Tuning a minibinder against a Sneathiella phage tail terminator-like protein

The target is a phage tail terminator-like protein from Sneathiella.

Target sequence: MSYRRIRAALDQSLQDFSGPEIVFPSTAYKPAHGQDYIEVDFNPGTAKSVFLGPSVDREYRGELLLSIRARTVYAAIEIADQLRAHFAPGTVLAFEGLKVTVENSRLGKNRGGVKFVALPLSVNWRSYF

Starting binder: DSFKKAKKLLRKLLKKFKAKFGKKLSASAQKKLIYKIQYADSIEDDDVDRLLVAVRVVKKFFKDNGMTDYIKKNKELKKIWKDVKKLAKELKES

Modelled complex:
């Protein structure tokens, strides 16, 4: 079990999202000018012991940062609502014996300019292994 | 190196599939095919888990769009797809 598998579980779920294009890191790909899209960053947090015992799993937490790029704030908010529905609290994602649970999500302030917004959505996850 | 070969063949499969059958897909499905190509391109060296995601997602994509039989009837695509699945299974087991 590893952070690599947590990232893979999240990526697998993102492939089922029916909204705008998702741009994964480490690619030369560029969306068409003026297209709405979502940039993805995987930000693992800290691990901690949850229970005492010989086979105690640790609790791993972190965020999936979804930077929503859109032409208007309204479009970005609509995309954010679609993403929050896709990653509703309590959603369980499974990959290769690992479960990732969506805890909640948090919409941040626009970080973009006047003509093209960048609205951050943090999807907080947890996993035990 | 089985990882590099599998990634190369998966990318080749998707590009050849797009060229041969892309126009048979709905506009929405054509967009999703581009996302599958972009994801395959984004997989870092030796990230077997992301490669497995890509293969599974592509398999589901072919089924959901009724393309499984078209691939089986095309000799070139059938062979590439068979080789991709075999390599992915070997990588999962190692």
């Amino acid at each position: 079990m590893s952070y690599r598998r947590i990232r893979a579980a999240l990526d697998q779920s993102l492939q089922d999202f029916s909204g705008p294009e998702i741009v994964f890191p480490s690619t030369a790909y560029k969306p068409a000018h003026g297209q709405d899209y979502i940039e993805v960053d995987f930000n693992p947090g800290t691990a901690k012991s949850v229970f005492l015992g010989p086979s105690v799993d640790r609790e791993y937490r972190g965020e999936l940062l979804l930077s929503i790029r859109a032409r208007t704030v309204y479009a970005a908010i609509e995309i954010a609502d679609q993403l929050r529905a896709h990653f509703a609290p309590g959603t369980v994602l499974a990959f290769e014996g690992l479960k990732v649970t969506v805890e909640n999500s948090r919409l941040g302030k626009n970080r973009g300019g006047v003509k093209f917004v960048a609205l951050p959505l943090s999807v907080n996850w947890r996993s035990y292994f | 190196d089985s990882f590099k070969k599998a990634k190369k063949l998966l990318r080749k499969l998707l590009k050849k599939f797009k060229a041969k059958f892309g126009k048979k897909l709905s506009a929405s499905a054509q967009k999703k095919l581009i996302y599958k190509i972009q994801y395959a391109d984004s997989i870092e060296d030796d990230d077997v888990d992301r490669l497995l995601v890509a293969v599974r997602v592509v398999k589901k994509f072919f089924k959901d769009n009724g393309m499984t039989d078209y691939i089986k009837k095309n000799k070139e695509l059938k062979k590439i797809w068979k080789d991709v699945k075999k390599l992915a299974k070997e990588l999962k087991e190692s």

All structures and effects on binding described here are computed estimates, and none has been tested by experiment.

How does E44F/R56F fare against the starting design, our first incumbent?

Prediction: Far worse. Binder E44, in a loop, and R56, on helix 3, form salt bridges with target R7 and E96 respectively. Phenylalanine can make neither, a plausible cause, but the mutant cannot be placed reliably on the target, so its contacts are unknown.

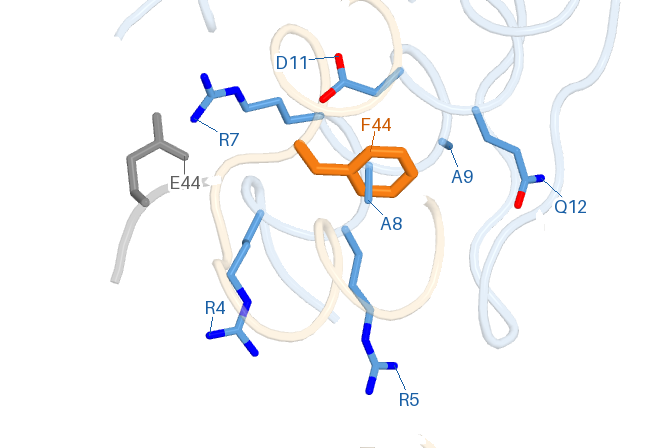
E44F overlaid on the incumbent's pose near target R4, R7 and D11, with the old side chain gray, the new one orange and target residues blue. Dashes in these pictures mark polar contacts in a single prediction; the text follows the consensus of the predictions, so the two can differ.

What does K31R/Q38N do to affinity?

Prediction: Nothing meaningful, so the incumbent stays. On binder helix 2, Q38 hydrogen-bonds to the backbone of target I22 and F24. The shorter asparagine loses those bonds but still rests against target Y29, while binder R31 only grazes target G19, P20 and E21.

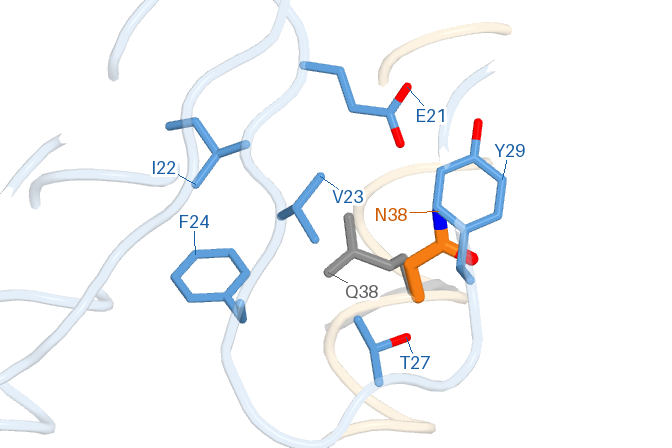
Q38N beside target I22, F24 and Y29.

Is binding gained or reduced with Q38N/K92E?

Prediction: Greatly reduced. K92E, on helix 5, turns a salt bridge with target E96 into a meeting of negative charges, and binder K36 loses its hydrogen bond to target Q15. Since Q38N is tolerated in the previous pairing, the charge reversal is the likelier cause.

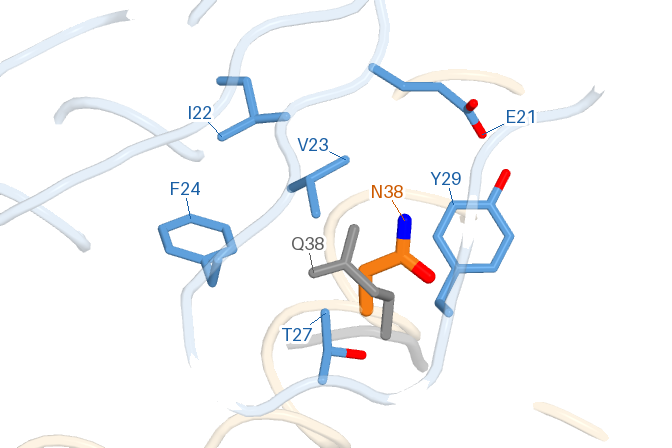
Q38N with target I22, V23, F24 and Y29.

How does E44P/R50L compare with the incumbent?

Prediction: It fares far worse. The mutations remove the charges that pair binder E44 with target R7 and binder R50, on helix 3, with target D11. Proline may also distort the loop, but no dependable model of the complex emerges to show what happens.

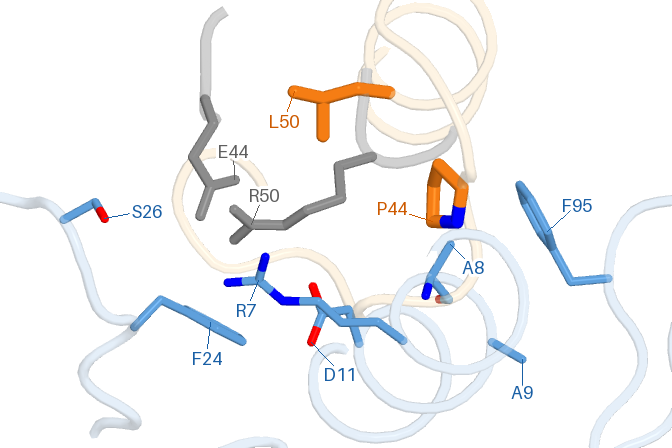
R50L and E44P overlaid on the incumbent's pose near target R7, D11 and S26.

What effect does I34S/D49Y have on affinity?

Prediction: It raises it, and this mutant becomes the incumbent. On helix 3, binder position 49 gives up salt bridges with target R4 and R5, and its new ring lies against target R4, R5, F95 and E96. Broad packing may suit this patch better than charge pairing. Binder position 34 has no lasting contact either way, though I34S could contribute indirectly.

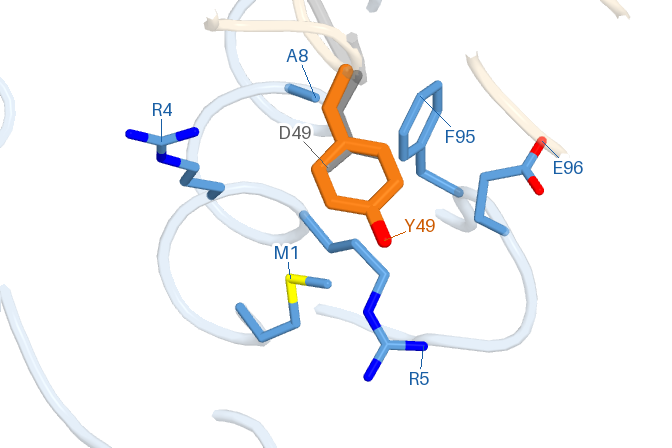
D49Y among target R4, R5, F95 and E96.

Does D46N/R56Y strengthen or weaken binding?

Prediction: It weakens it sharply. In the binder's loop, a hydrogen bond from the backbone of position 46 to target R4 fades to a glancing contact. Binder Y56 leans on target Q12 in place of the salt bridge with E96, and that packing seems a poor exchange for the polar links.

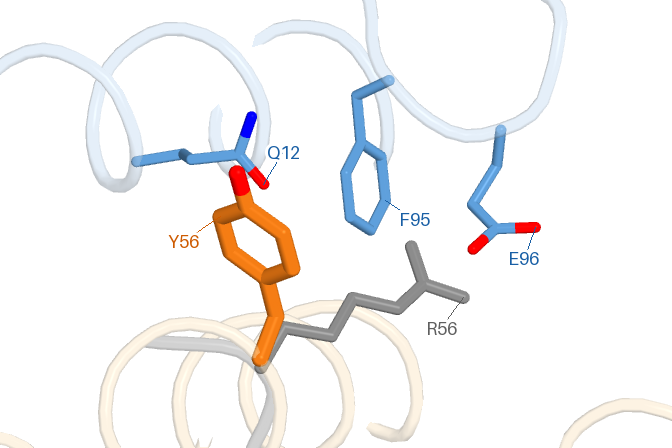
R56Y near target Q12, F95 and E96.

How does V57A/E93A fare?

Prediction: Better, and both mutations are carried forward. On helix 3, the smaller A57 still meets target Q15, and binder V53 now also reaches target D11. Less bulk may let the helix settle closer. Binder position 93, on helix 5, makes no regular contact before or after, but its share cannot be separated out.

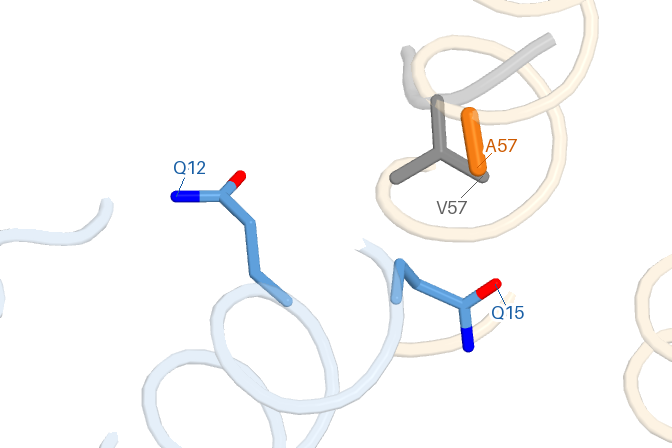
V57A beside target Q12 and Q15.

What does Y35D/A57T do to affinity?

Prediction: It lowers it. Binder Y35, on helix 2, lies against target E21, and aspartate there brings like charges together. Binder T57 keeps the contact with target Q15. Binder Q38 loses its bond to the target's I22 backbone while gaining contacts with V23, F24 and T27. Either repulsion or added bulk at position 57 could be responsible.

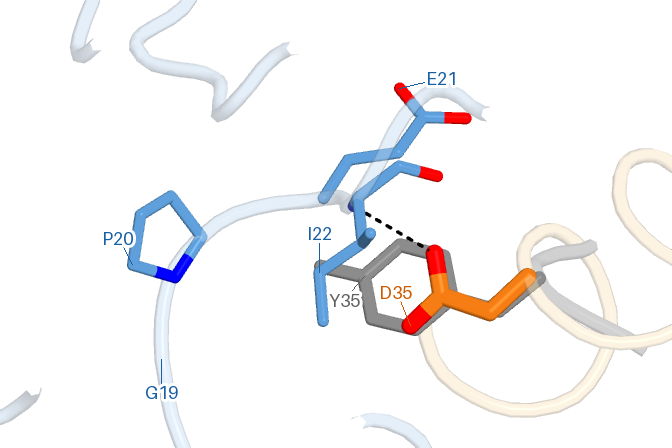
Y35D near target P20, E21 and I22.

Is binding gained or reduced with Q38Y/S42K?

Prediction: Reduced. Binder Y38 keeps the bond to the target's F24 backbone and adds one to T27, but leaves I22 and Y29. Further along helix 2, K42 presses against target F24 and T27, which serine only brushes. With contacts both gained and lost, the decline has no clear explanation.

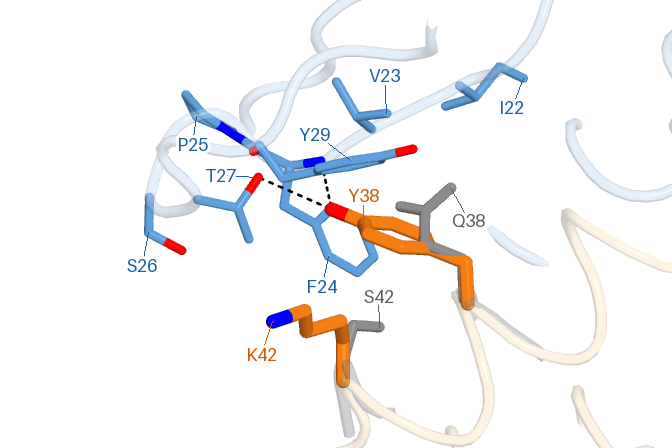
Q38Y and S42K along target V23, F24, T27 and Y29.

How does Q38R/Y39F compare with the incumbent?

Prediction: About equally, so neither mutation is kept. Binder R38 retains the bond to the target's I22 backbone, loses that to F24 and lies against E21 and Y29. Without a hydroxyl, binder F39 cannot hydrogen-bond to target D11, yet it still packs against D11 and F24. A new bond from binder Y35 to target Q15 may offset the losses.

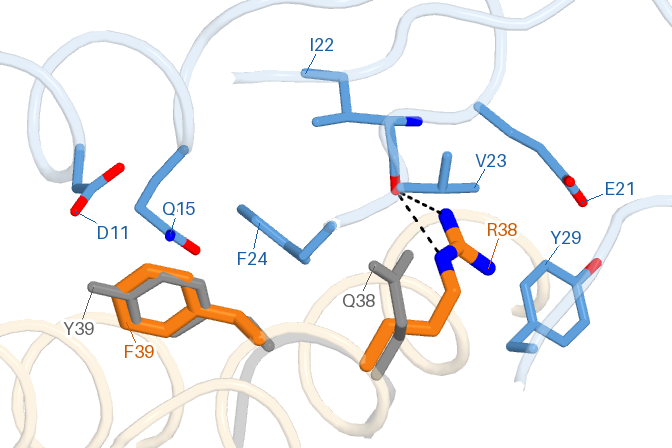
Q38R and Y39F with target D11, E21, I22, F24 and Y29.

What happens to affinity with Y35H/E44S?

Prediction: It falls steeply. Binder H35 stays against target E21 and adds a bond to the I22 backbone, whereas binder S44 loses the salt bridge with target R7 and finds no stable replacement. That points toward E44S, without isolating it.

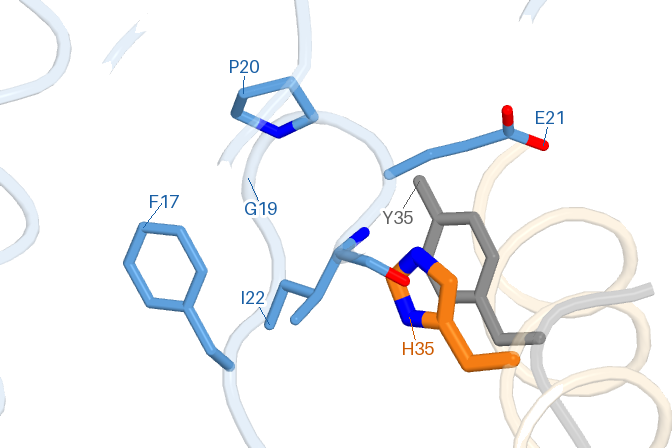
Y35H beside target E21 and I22.

Does Y35D/Y39R strengthen or weaken binding?

Prediction: It weakens it greatly. Binder R39 forms a salt bridge with target D11 and a bond to the L14 backbone, but abandons F24. Binder D35 again brings a negative charge near target E21, and binder R50 stops packing against target R7. Repulsion and lost packing seem to outweigh the new bonds.

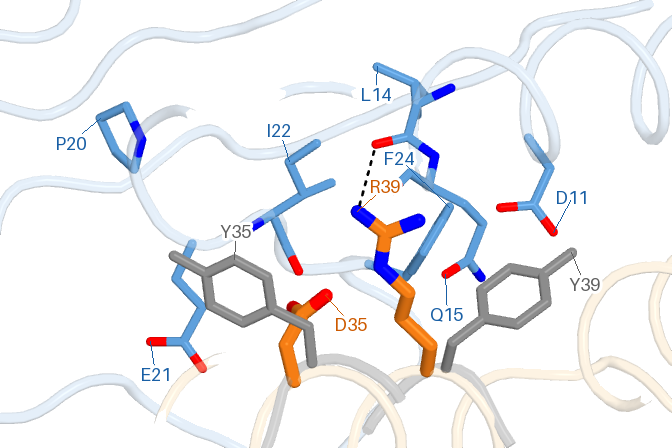
Y39R and Y35D among target D11, L14, E21 and F24.

How does Y39M/Y49F fare?

Prediction: Far worse. Binder M39 still touches target D11 and F24 but loses the hydrogen bond to D11, and binder F49 no longer reaches target E96. The salt bridges from binder E44 and K92 also disappear. Since Y39F is tolerated alongside Q38R, the ring at 39 or the hydroxyl at 49 may be what is missed.

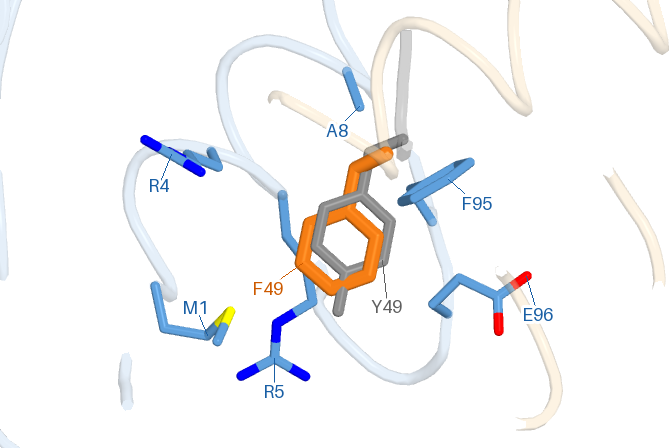
Y49F near target R4, R5, F95 and E96.

What does S42F/A57V do to affinity?

Prediction: It lowers it sharply. The binder's new phenylalanine lies against target F24 and T27, while valine returns at 57 and binder V53 loses contact with target D11. Both positions may prefer small side chains, which would also fit the mutants containing S42K and A57T.

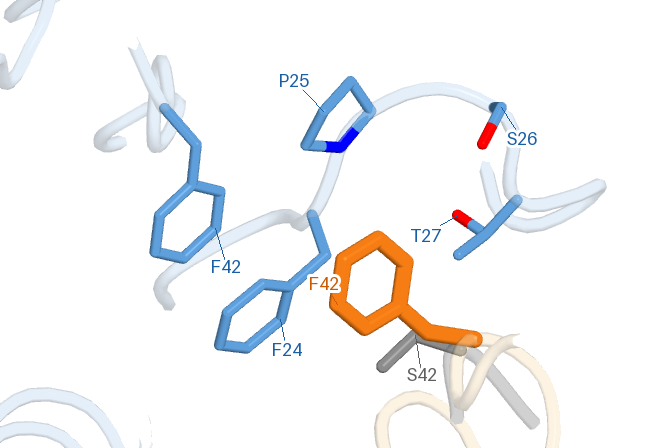
Binder mutation S42F beside target F24, P25, S26 and T27.

Is binding gained or reduced with K31R/Y35Q?

Prediction: Gained, making this mutant the incumbent. Where tyrosine rests on target E21, binder Q35 hydrogen-bonds to target Q15 and the I22 backbone and packs against I22 and F24. Binder K32 gains bonds to the backbone of target F17, G19 and P20, although binder E44 loses its salt bridge with target R7. Binder R31 only skims the target, so the network around the glutamine is the likelier source of the gain.

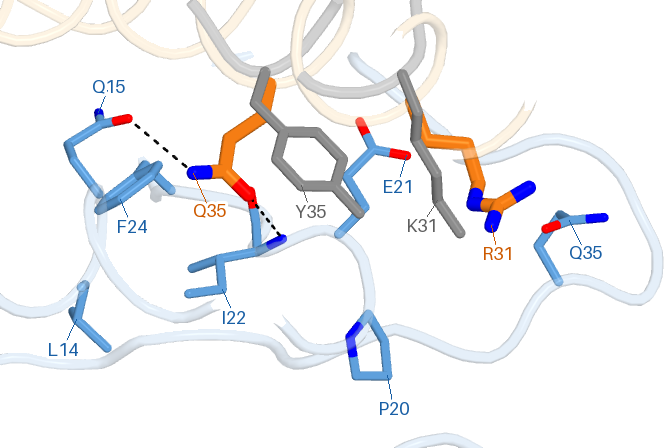
Y35Q and K31R with target Q15, E21, I22 and F24.

How does K36A/Y39F compare with the incumbent?

Prediction: About equally, and the incumbent stands. These helix 2 mutations remove hydrogen bonds to target Q15 and D11 respectively, while the ring at binder position 39 stays against target D11 and F24. Binder K32 trades its bonds to the target backbone at G19 and P20 for one at Q15. The lost bonds appear dispensable or compensated.

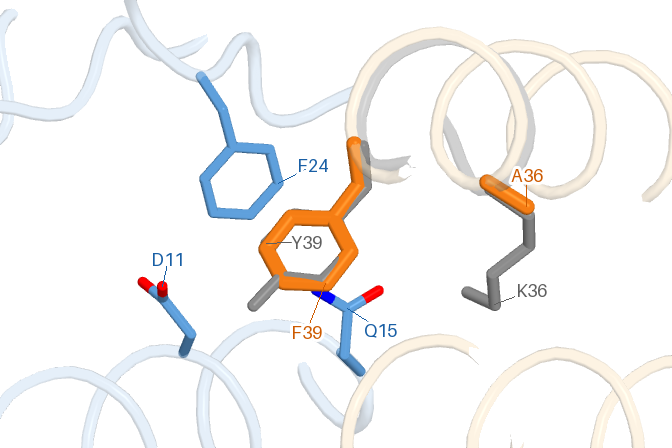
Y39F and K36A beside target D11, Q15 and F24.

What effect does K32W/Y49L have on affinity?

Prediction: It lowers it. On helix 2, W32 bonds to the target's Q15 backbone in place of lysine's bonds to F17, G19 and P20, and binder Q35 loses its bond to target Q15. Binder L49 keeps target R4, R5 and F95 but not E96. Either mutation could account for the drop.

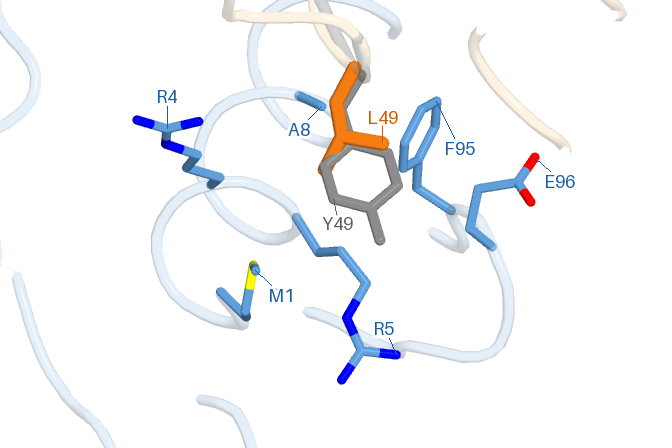
Y49L among target R4, R5, F95 and E96.

The best design overall carries K31R/I34S/Y35Q/D49Y/V57A/E93A. It is predicted to bind far better than the starting design, and its interface is modelled with confidence.

Final binder: DSFKKAKKLLRKLLKKFKAKFGKKLSASAQRKLSQKIQYADSIEDDDVYRLLVAVRAVKKFFKDNGMTDYIKKNKELKKIWKDVKKLAKELKAS

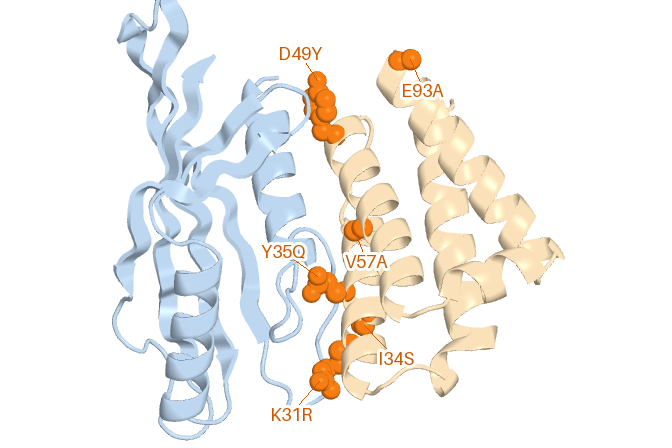
The final complex, with the target pale blue, the binder pale orange and side chains that differ from the start as orange spheres.

The predictions favor an interface carried by binder helices 2 and 3, although paired mutations make each residue's role an inference. On helix 2, they favor side chains that hydrogen-bond to the backbone of the target loop from F17 to F24: lysine at 32 and glutamine at 35 and 38, with some latitude at 38. Binder position 39 seems to need an aromatic ring against target D11 and F24, with the hydroxyl optional.

On helix 3, the predictions favor tyrosine at 49 against target R4, R5, F95 and E96, and a small residue at 57 near the nonpolar contact made by binder V53. They also favor keeping arginines at 50 and 56 opposite target D11 and E96, and glutamate at loop position 44, even though its own salt bridge does not persist. They disfavor acidic side chains facing target E21 or E96 and added bulk at binder positions 42 and 57, even where a mutant gains new contacts.